Student: The target is a bacterial Rrf2 family transcriptional regulator: MRRLSDGVEAALHCMLLLTGLDEGMVLPGKSLAEFHGVSESYLLKHMRALAARQLVEAAPGPRGGYRLARAPAEITLLDIVEAIDGSGPAFTCREIRRRAPGASTDPCAYKADCFIKTRMLSAEAVWRDALRRQSLADLVADGESMIGQTNRQAIAAFLKAEQR

The starting minibinder is: NEMTPADYIARKRELSDQQITMREQLAAQGGNDPQRLRMIDILMRAKQKLAARKWEAVKEARRRGLQ

Co-folded model of the target and the binder:
Amino acid sequence: MRRLSDGVEAALHCMLLLTGLDEGMVLPGKSLAEFHGVSESYLLKHMRALAARQLVEAAPGPRGGYRLARAPAEITLLDIVEAIDGSGPAFTCREIRRRAPGASTDPCAYKADCFIKTRMLSAEAVWRDALRRQSLADLVADGESMIGQTNRQAIAAFLKAEQR
Amino acid sequence: NEMTPADYIARKRELSDQQITMREQLAAQGGNDPQRLRMIDILMRAKQKLAARKWEAVKEARRRGLQ
């Protein structure tokens, strides 16, 4: 199983919080950091990555903040993972076969993916496809059914108090 | 519908008491879950901030002679 960075978890939680903003409002980066109990500098790195993929918008200035750039249903979990961790394959063939006992001296022997790489990339493709089928709207729906009343009230009150 | 200074002070005290009660109820349920405690504190700080904002709006309206 692929190891996701801690930035993916932070990005998912931040984007889920942003889904609760009133239409046209933004949430200051300081407020995002306060809600999650982390430094603003830690979040800034991830928010920039999300903005670069047009998943969030950053409004500049002292009255600025963040909001979603697309509707939650249009943002896949894969979009968020790729924004933070990159879109390249997790498994990389380092051509270890060229250095092992019995390695071929034929320069063409290594033009195809090795059978180990092929199996690993197939597993990764299934995993990526599963994330592609899930959206931020699915997380919103889960939160509406699974988050307890105290937490829902805390989220709503926080956004009303902090949004701009 | 006119909020007085005493009304605001009472509201602040009510919210503080509510926070203490909620934290005690969580502890009585056998949970010192840091995440649940944090969410209680976030909720109550937000309510205090909204109450203060409402009171500042009342004071500003009185300063301008608005009723």
């Amino acid at each position: 199983m692929r190891r996701l960075s801690d930035g993916v978890e932070a990005a998912l939680h931040c984007m889920l919080l942003l889904t609760g903003l009133d239409e046209g409002m933004v949430l200051p980066g300081k407020s995002l950091a306060e809600f999650h109990g982390v430094s603003e500098s830690y979040l800034l790195k991830h928010m920039r990555a999300l903005a670069a993929r047009q998943l969030v918008e950053a409004a500049p200035g002292p009255r600025g903040g963040y909001r979603l750039a697309r509707a939650p249903a249009e943002i896949t979990l894969l979009d968020i993972v790729e924004a933070i961790d990159g879109s390249g394959p997790a498994f990389t063939c380092r051509e270890i076969r060229r250095r092992a006992p019995g390695a071929s001296t034929d320069p063409c022997a290594y033009k195809a993916d090795c059978f180990i790489k092929t199996r690993m990339l197939s597993a990764e493709a299934v995993w990526r496809d599963a994330l592609r089928r899930q959206s931020l709207a699915d997380l919103v729906a889960d939160g509406e059914s699974m988050i307890g009343q105290t937490n829902r009230q805390a989220i709503a009150a926080f956004l009303k108090a902090e949004q701009r | 519908n006119e909020m007085t200074p005493a009304d605001y002070i009472a509201r602040k005290r009510e919210l503080s008491d509510q926070q203490i009660t909620m934290r005690e109820q969580l502890a009585a349920q056998g949970g010192n879950d840091p995440q649940r405690l944090r969410m209680i504190d976030i909720l109550m700080r937000a309510k205090q901030k909204l109450a203060a904002r409402k009171w500042e709006a009342v004071k500003e309206a009185r300063r301008r002679g608005l009723q």

Tutor: All the structures and changes in binding here come from prediction, not from measurement.

Student: The first trial is K49F, in the binder's second helix. What happens?

Tutor: Computed binding goes down. The binder's K49 rests against the target's A161 and forms a salt bridge with its E162, while the variant has no reliable predicted placement. Phenylalanine carries no charge, so losing the pairing with glutamate is a likely cause.

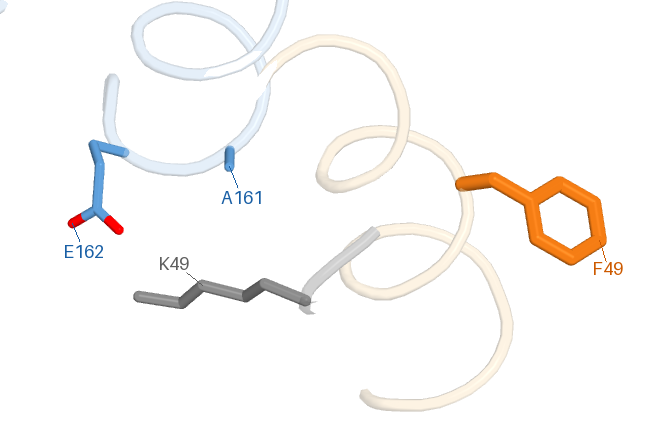
K49F is overlaid on the earlier pose, with the old side chain gray, the new one orange, and target residues A161 and E162 blue. Throughout, dashed lines are the polar contacts of just the one model drawn; only those that persist from model to model count as bonds in the text.

Student: What about M39Y, in the same helix?

Tutor: It sends computed binding down from the starting level. The methionine lies against the target's F35 and N151, and with tyrosine the binder's position becomes uncertain. A rigid ring may fit poorly where a flexible chain can bend around its neighbours.

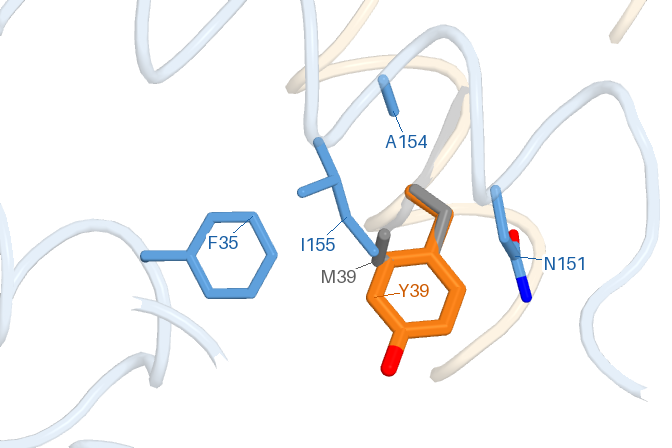
M39Y is overlaid on the earlier pose beside target residues F35, N151, A154 and I155.

Student: How does I42M do, one turn further along?

Tutor: Computed binding goes down. The binder's I42 touches two aromatic rings, the target's F35 and F158. Methionine is hydrophobic too, but yields no dependable complex, which suggests that shape matters at this patch.

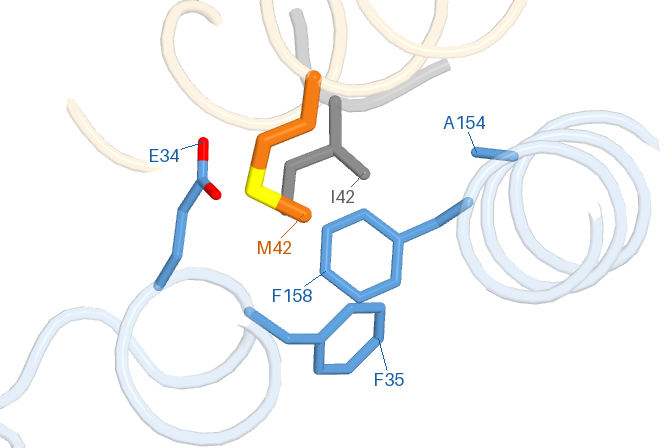
I42M is shown with target residues E34, F35, A154 and F158.

Student: And I42V, which keeps the branched shape?

Tutor: Down goes computed binding again, with no clear docking. Valine is one carbon smaller than isoleucine and may not reach both target rings. Taken together, the two substitutions suggest a preference for isoleucine's combination of size and branching.

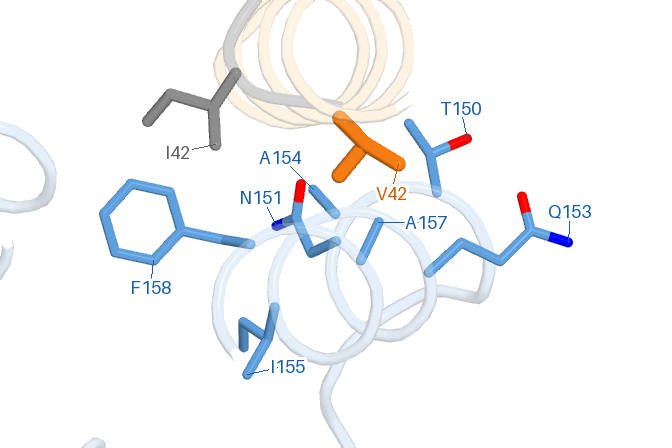
I42V is overlaid on the earlier pose, with target residues including A154, I155, A157 and F158.

Student: What does R53Y do, further down the second helix?

Tutor: It takes computed binding down. The binder's R53 hydrogen bonds to the backbone of the target's K160 and A161. The variant cannot be placed with confidence, perhaps because tyrosine's single hydroxyl is a poor replacement for arginine's several donors.

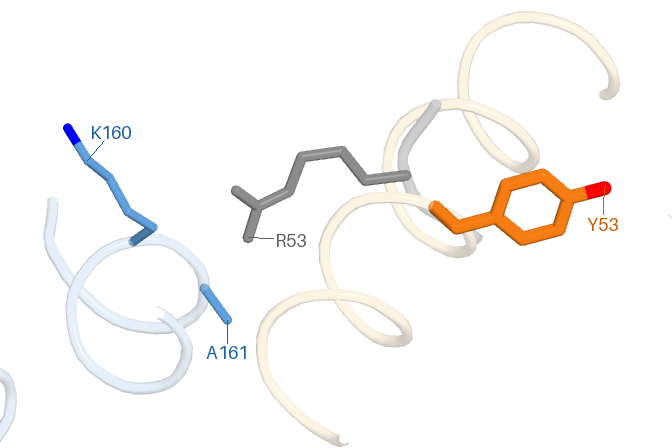
R53Y is overlaid on the earlier pose beside target residues K160 and A161.

Student: How does L50V compare with the start?

Tutor: Its computed binding goes down. The binder's L50 sits against the target's K160 and A161, and no trustworthy arrangement emerges with valine. Shorter reach could be responsible, as could valine's lower tendency to form a helix.

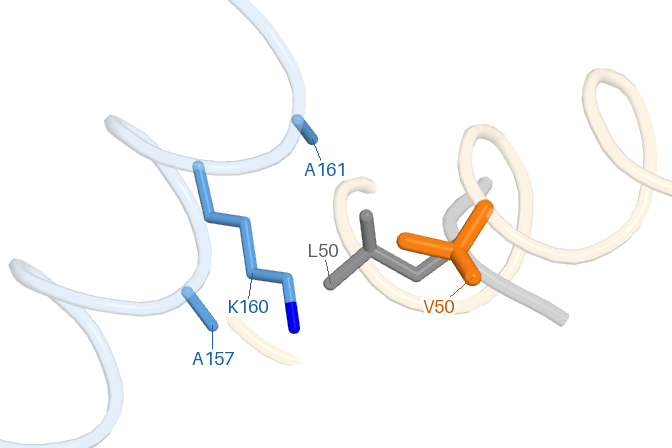
L50V is shown with target residues A157, K160 and A161.

Student: What comes of R38Q, early in the second helix?

Tutor: Computed binding goes down. The binder's R38 donates hydrogen bonds to the backbone of the target's E34 and F35. Glutamine can donate too, but it is shorter and neutral, which may explain why the variant's binding mode is unresolved.

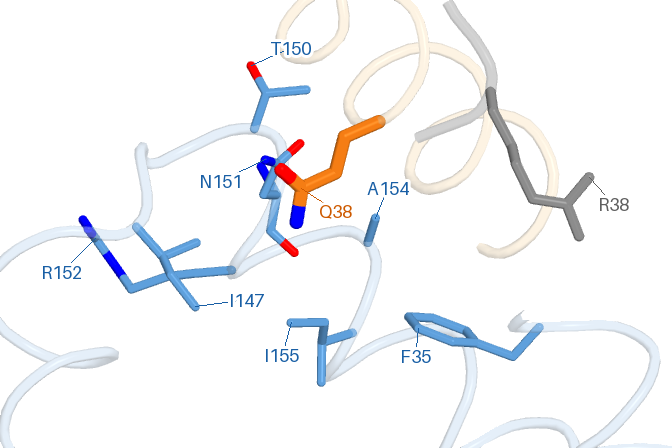
R38Q is overlaid on the earlier pose, with target residues including F35, T150, N151 and A154.

Student: Back at binder position 50, what about the larger ring of L50F?

Tutor: With phenylalanine, computed binding also goes down. Leucine's contact with the target's K160 and A161 gives way to an uncertain pose. Since a smaller and a larger side chain both do worse, leucine seems the better fit in the starting design.

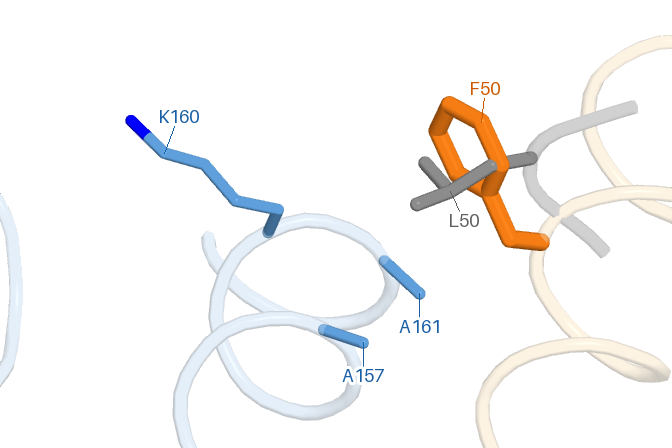
L50F is shown with target residues A157, K160 and A161.

Student: And a ring at binder position 38, with R38Y?

Tutor: That brings computed binding down. No convincing pose replaces the one in which arginine bonds to the backbone of the target's E34 and F35. Like glutamine, tyrosine lacks the charged, forked tip that probably suits those carbonyl oxygens.

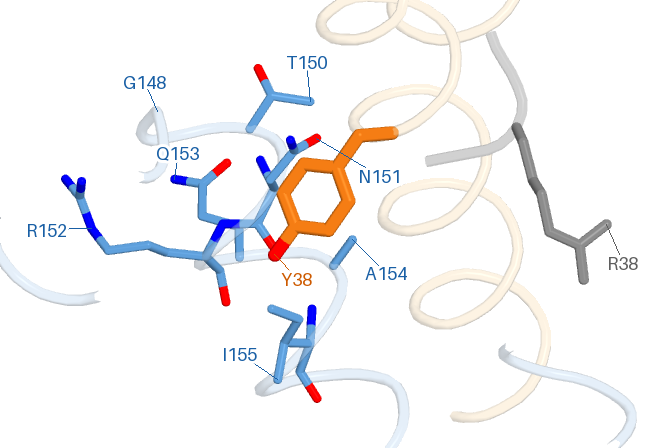
R38Y is overlaid on the earlier pose, with target residues including T150, N151, Q153 and A154.

Student: What happens when R53A cuts that side chain to a methyl group?

Tutor: Computed binding goes down, and the docking is in doubt. Alanine's side chain cannot hydrogen bond to the target's backbone at K160 and A161. As tyrosine also does worse, the loss of arginine's bonds is a likelier explanation than size alone.

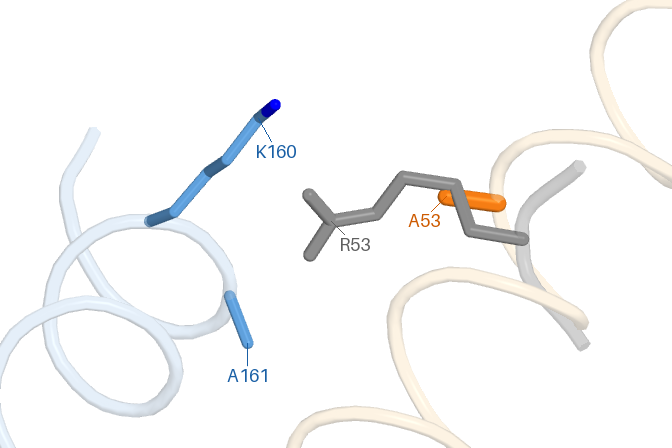
R53A is shown with target residues K160 and A161.

Student: How does I40T fare, also in the second helix?

Tutor: Computed binding goes down, so the start is still the best design so far. The binder's I40 only grazes the target's T150, yet the threonine variant has no reliable placement. So faint a contact does not explain the result.

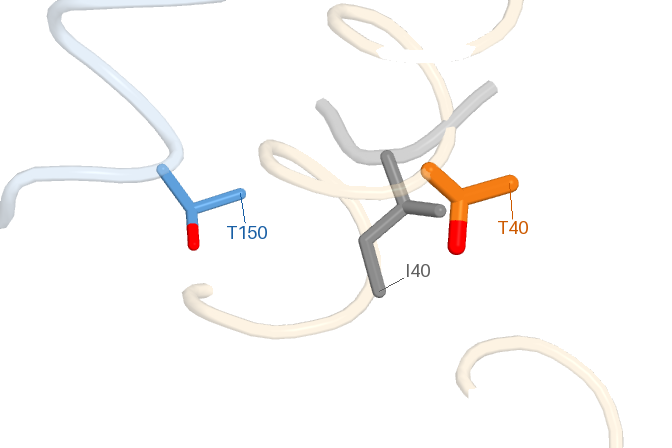
I40T is overlaid on the earlier pose beside target residue T150.

Student: What about K49R, exchanging one positive residue for another?

Tutor: Computed binding goes up by a large margin, making this the best design so far. Lysine touches the target's A161 and pairs with its E162. Arginine lies along the target's E162 and forms salt bridges with both that residue and E34. Its longer reach and broader charged tip probably let it link the two glutamates, which phenylalanine cannot do.

The binder also shifts. In its first helix, R11 gains contact with the target's K160, and L15 with the target's A157 and A161. In its second, M39, L43 and A46 move off the target's N151, Q153 and A157, respectively. The gain may owe something to this new seating as well.

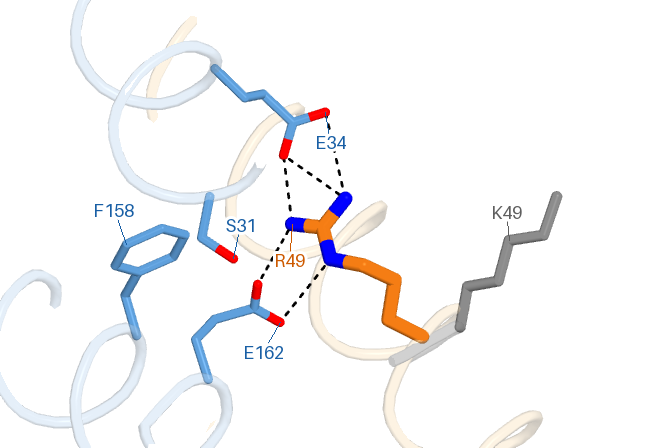
K49R is shown with the old binder overlaid on the new pose, beside target residues S31, E34, F158 and E162.

Student: With K49R carried forward, what does M22L do in the first helix?

Tutor: Computed binding goes down sharply. The binder's M22 nestles against the target's T150 and N151, whereas leucine leaves the complex poorly defined. Its shorter, branched chain may be unable to follow the surface as methionine does.

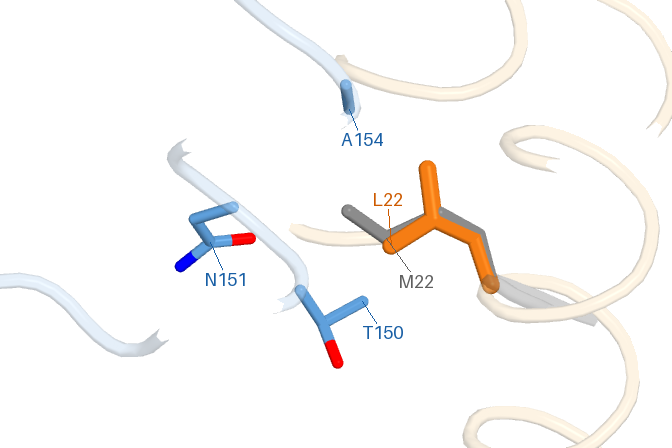
M22L is overlaid on the earlier pose beside target residues T150, N151 and A154.

Student: And Q18A, a turn earlier in that helix?

Tutor: Computed binding goes up, and Q18A/K49R becomes the best design so far. Glutamine and alanine both touch the target's Q153 and A154, so the contacts alone do not explain it. Alanine favors helices and may sit close to the target without a flexible polar group to accommodate.

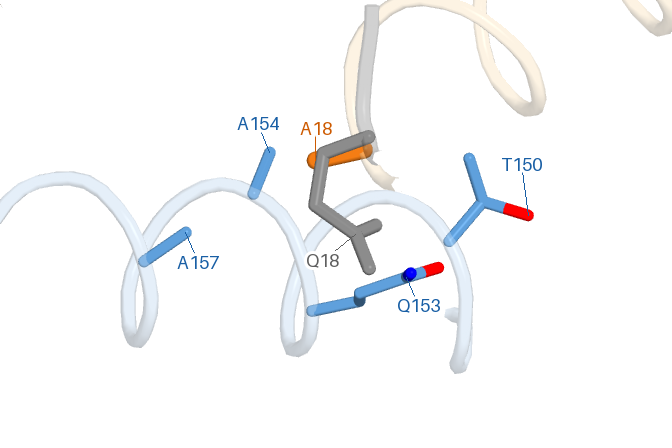
Q18A is shown with target residues T150, Q153, A154 and A157.

Student: What does R38K do on top of Q18A/K49R?

Tutor: It moves computed binding down. Arginine's hydrogen bonds to the target's backbone at E34 and F35 disappear, and lysine makes no lasting contact in their place. Positive charge alone is apparently not enough here.

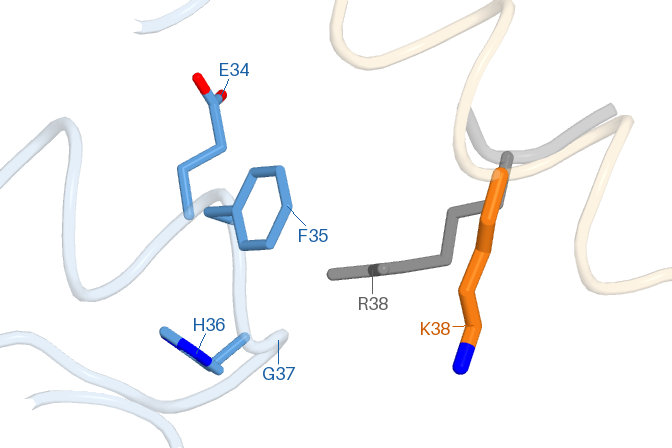
R38K is shown with target residues E34, F35, H36 and G37.

Student: How about T21N, in the first helix?

Tutor: Computed binding stays about level, so the substitution is not kept. Threonine leans on the target's T150, while asparagine hydrogen bonds to the target's Q153 instead. The two interactions may be worth about the same, so a new hydrogen bond need not be a net gain.

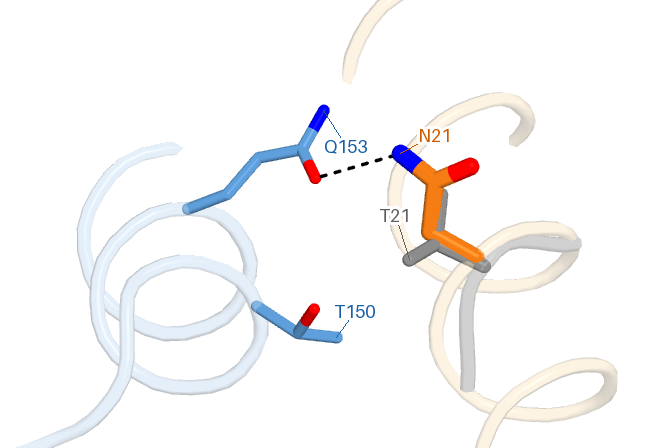
T21N is shown with target residues T150 and Q153.

Student: R36E reverses a charge in the second helix. What follows?

Tutor: Computed binding goes up, and the best design so far is now Q18A/R36E/K49R. Neither side chain at binder position 36 holds a consistent contact with the target. Elsewhere, the binder's M22 gains contact with the target's A154, and the binder's Q25 loses a hydrogen bond to the target's T150. These changes give no clear explanation, though an indirect effect of the altered charge is possible.

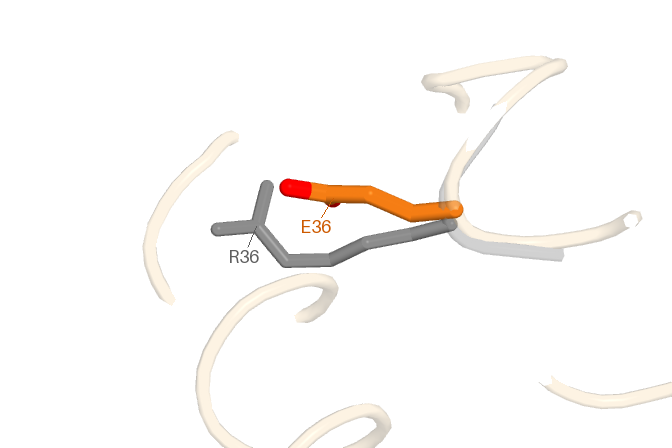
R36E is shown with no target residue close enough to be drawn.

Student: What does R38K do with R36E in place?

Tutor: Computed binding goes a long way down. Arginine still bonds to the backbone of the target's E34 and F35 in this design, and with lysine there is no longer a credible pose at all. Glutamine, tyrosine and lysine all fall short, pointing to a need for arginine's particular arrangement of donors.

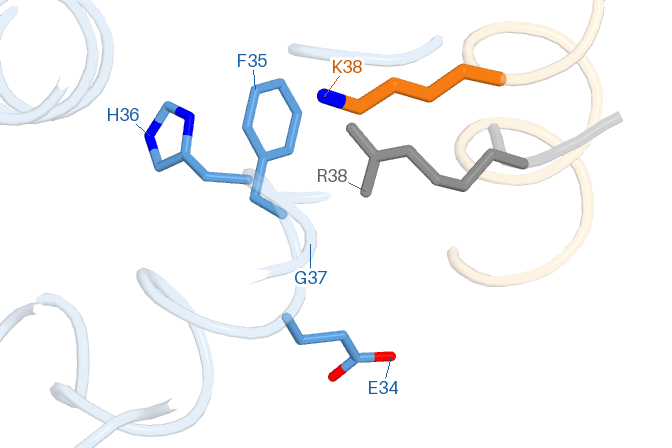
R38K is shown beside target residues E34, F35, H36 and G37.

Student: And Q25L, in the first helix?

Tutor: It drives computed binding steeply down. The binder's Q25 rests on the target's T150, and the leucine variant cannot be reliably positioned. A polar side chain may suit this spot better, but the hydrogen bond is already absent before the substitution, so its loss is not the explanation.

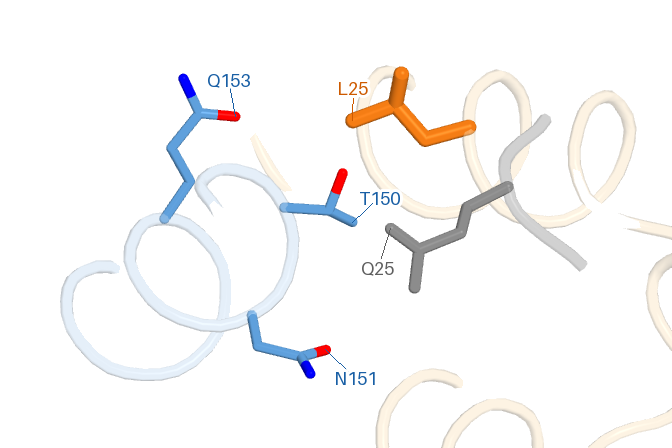
Q25L is overlaid on the earlier pose beside target residues T150, N151 and Q153.

Student: Which design is best overall?

Tutor: It is Q18A/R36E/K49R, with computed binding far above the start and a confidently predicted interface. Its sequence is: NEMTPADYIARKRELSDAQITMREQLAAQGGNDPQELRMIDILMRAKQRLAARKWEAVKEARRRGLQ

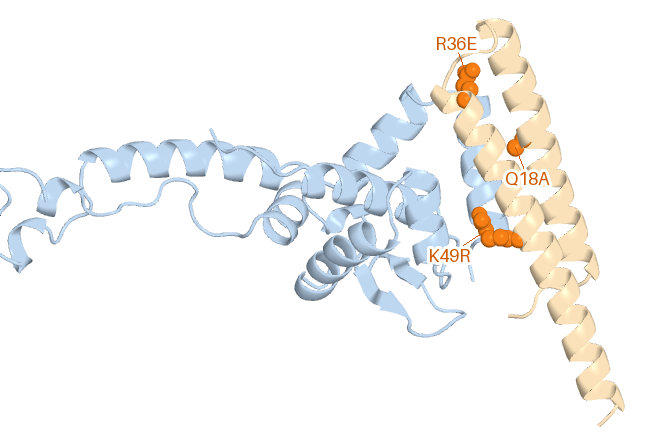
The whole final complex shows the target in pale blue and the binder in pale orange, with the side chains of Q18A/R36E/K49R as orange spheres.

Student: So what does this target want from a binder?

Tutor: The predictions favor a second helix with arginines on either side of a hydrophobic centre. The binder's R38 bonds to the target's backbone at E34 and F35, its R49 bridges the target's E34 and E162, and its R53 bonds to the target's backbone at A161. Between them, the binder's flexible M39 and branched I42 cover the target's F35, with the isoleucine also reaching F158. Leucine is favored at binder position 50, though the trials at positions 39, 40, 42, 50 and 53 all precede the shift in pose.

Along the first helix, facing the target's T150, Q153 and A154, they favor a small alanine at 18, methionine at 22 and glutamine at 25, while 21 accepts threonine or asparagine. Away from direct contact, glutamate is preferred to arginine at binder position 36, for unclear reasons.

They argue against the aromatic replacements tried at binder positions 38, 39, 49, 50 and 53, against shortening the interface arginines, and against I40T and Q25L. Even mild-looking substitutions such as R38K, I42V and M22L lower computed binding, so the target appears to need the right reach and shape as well as the right charge or hydrophobicity.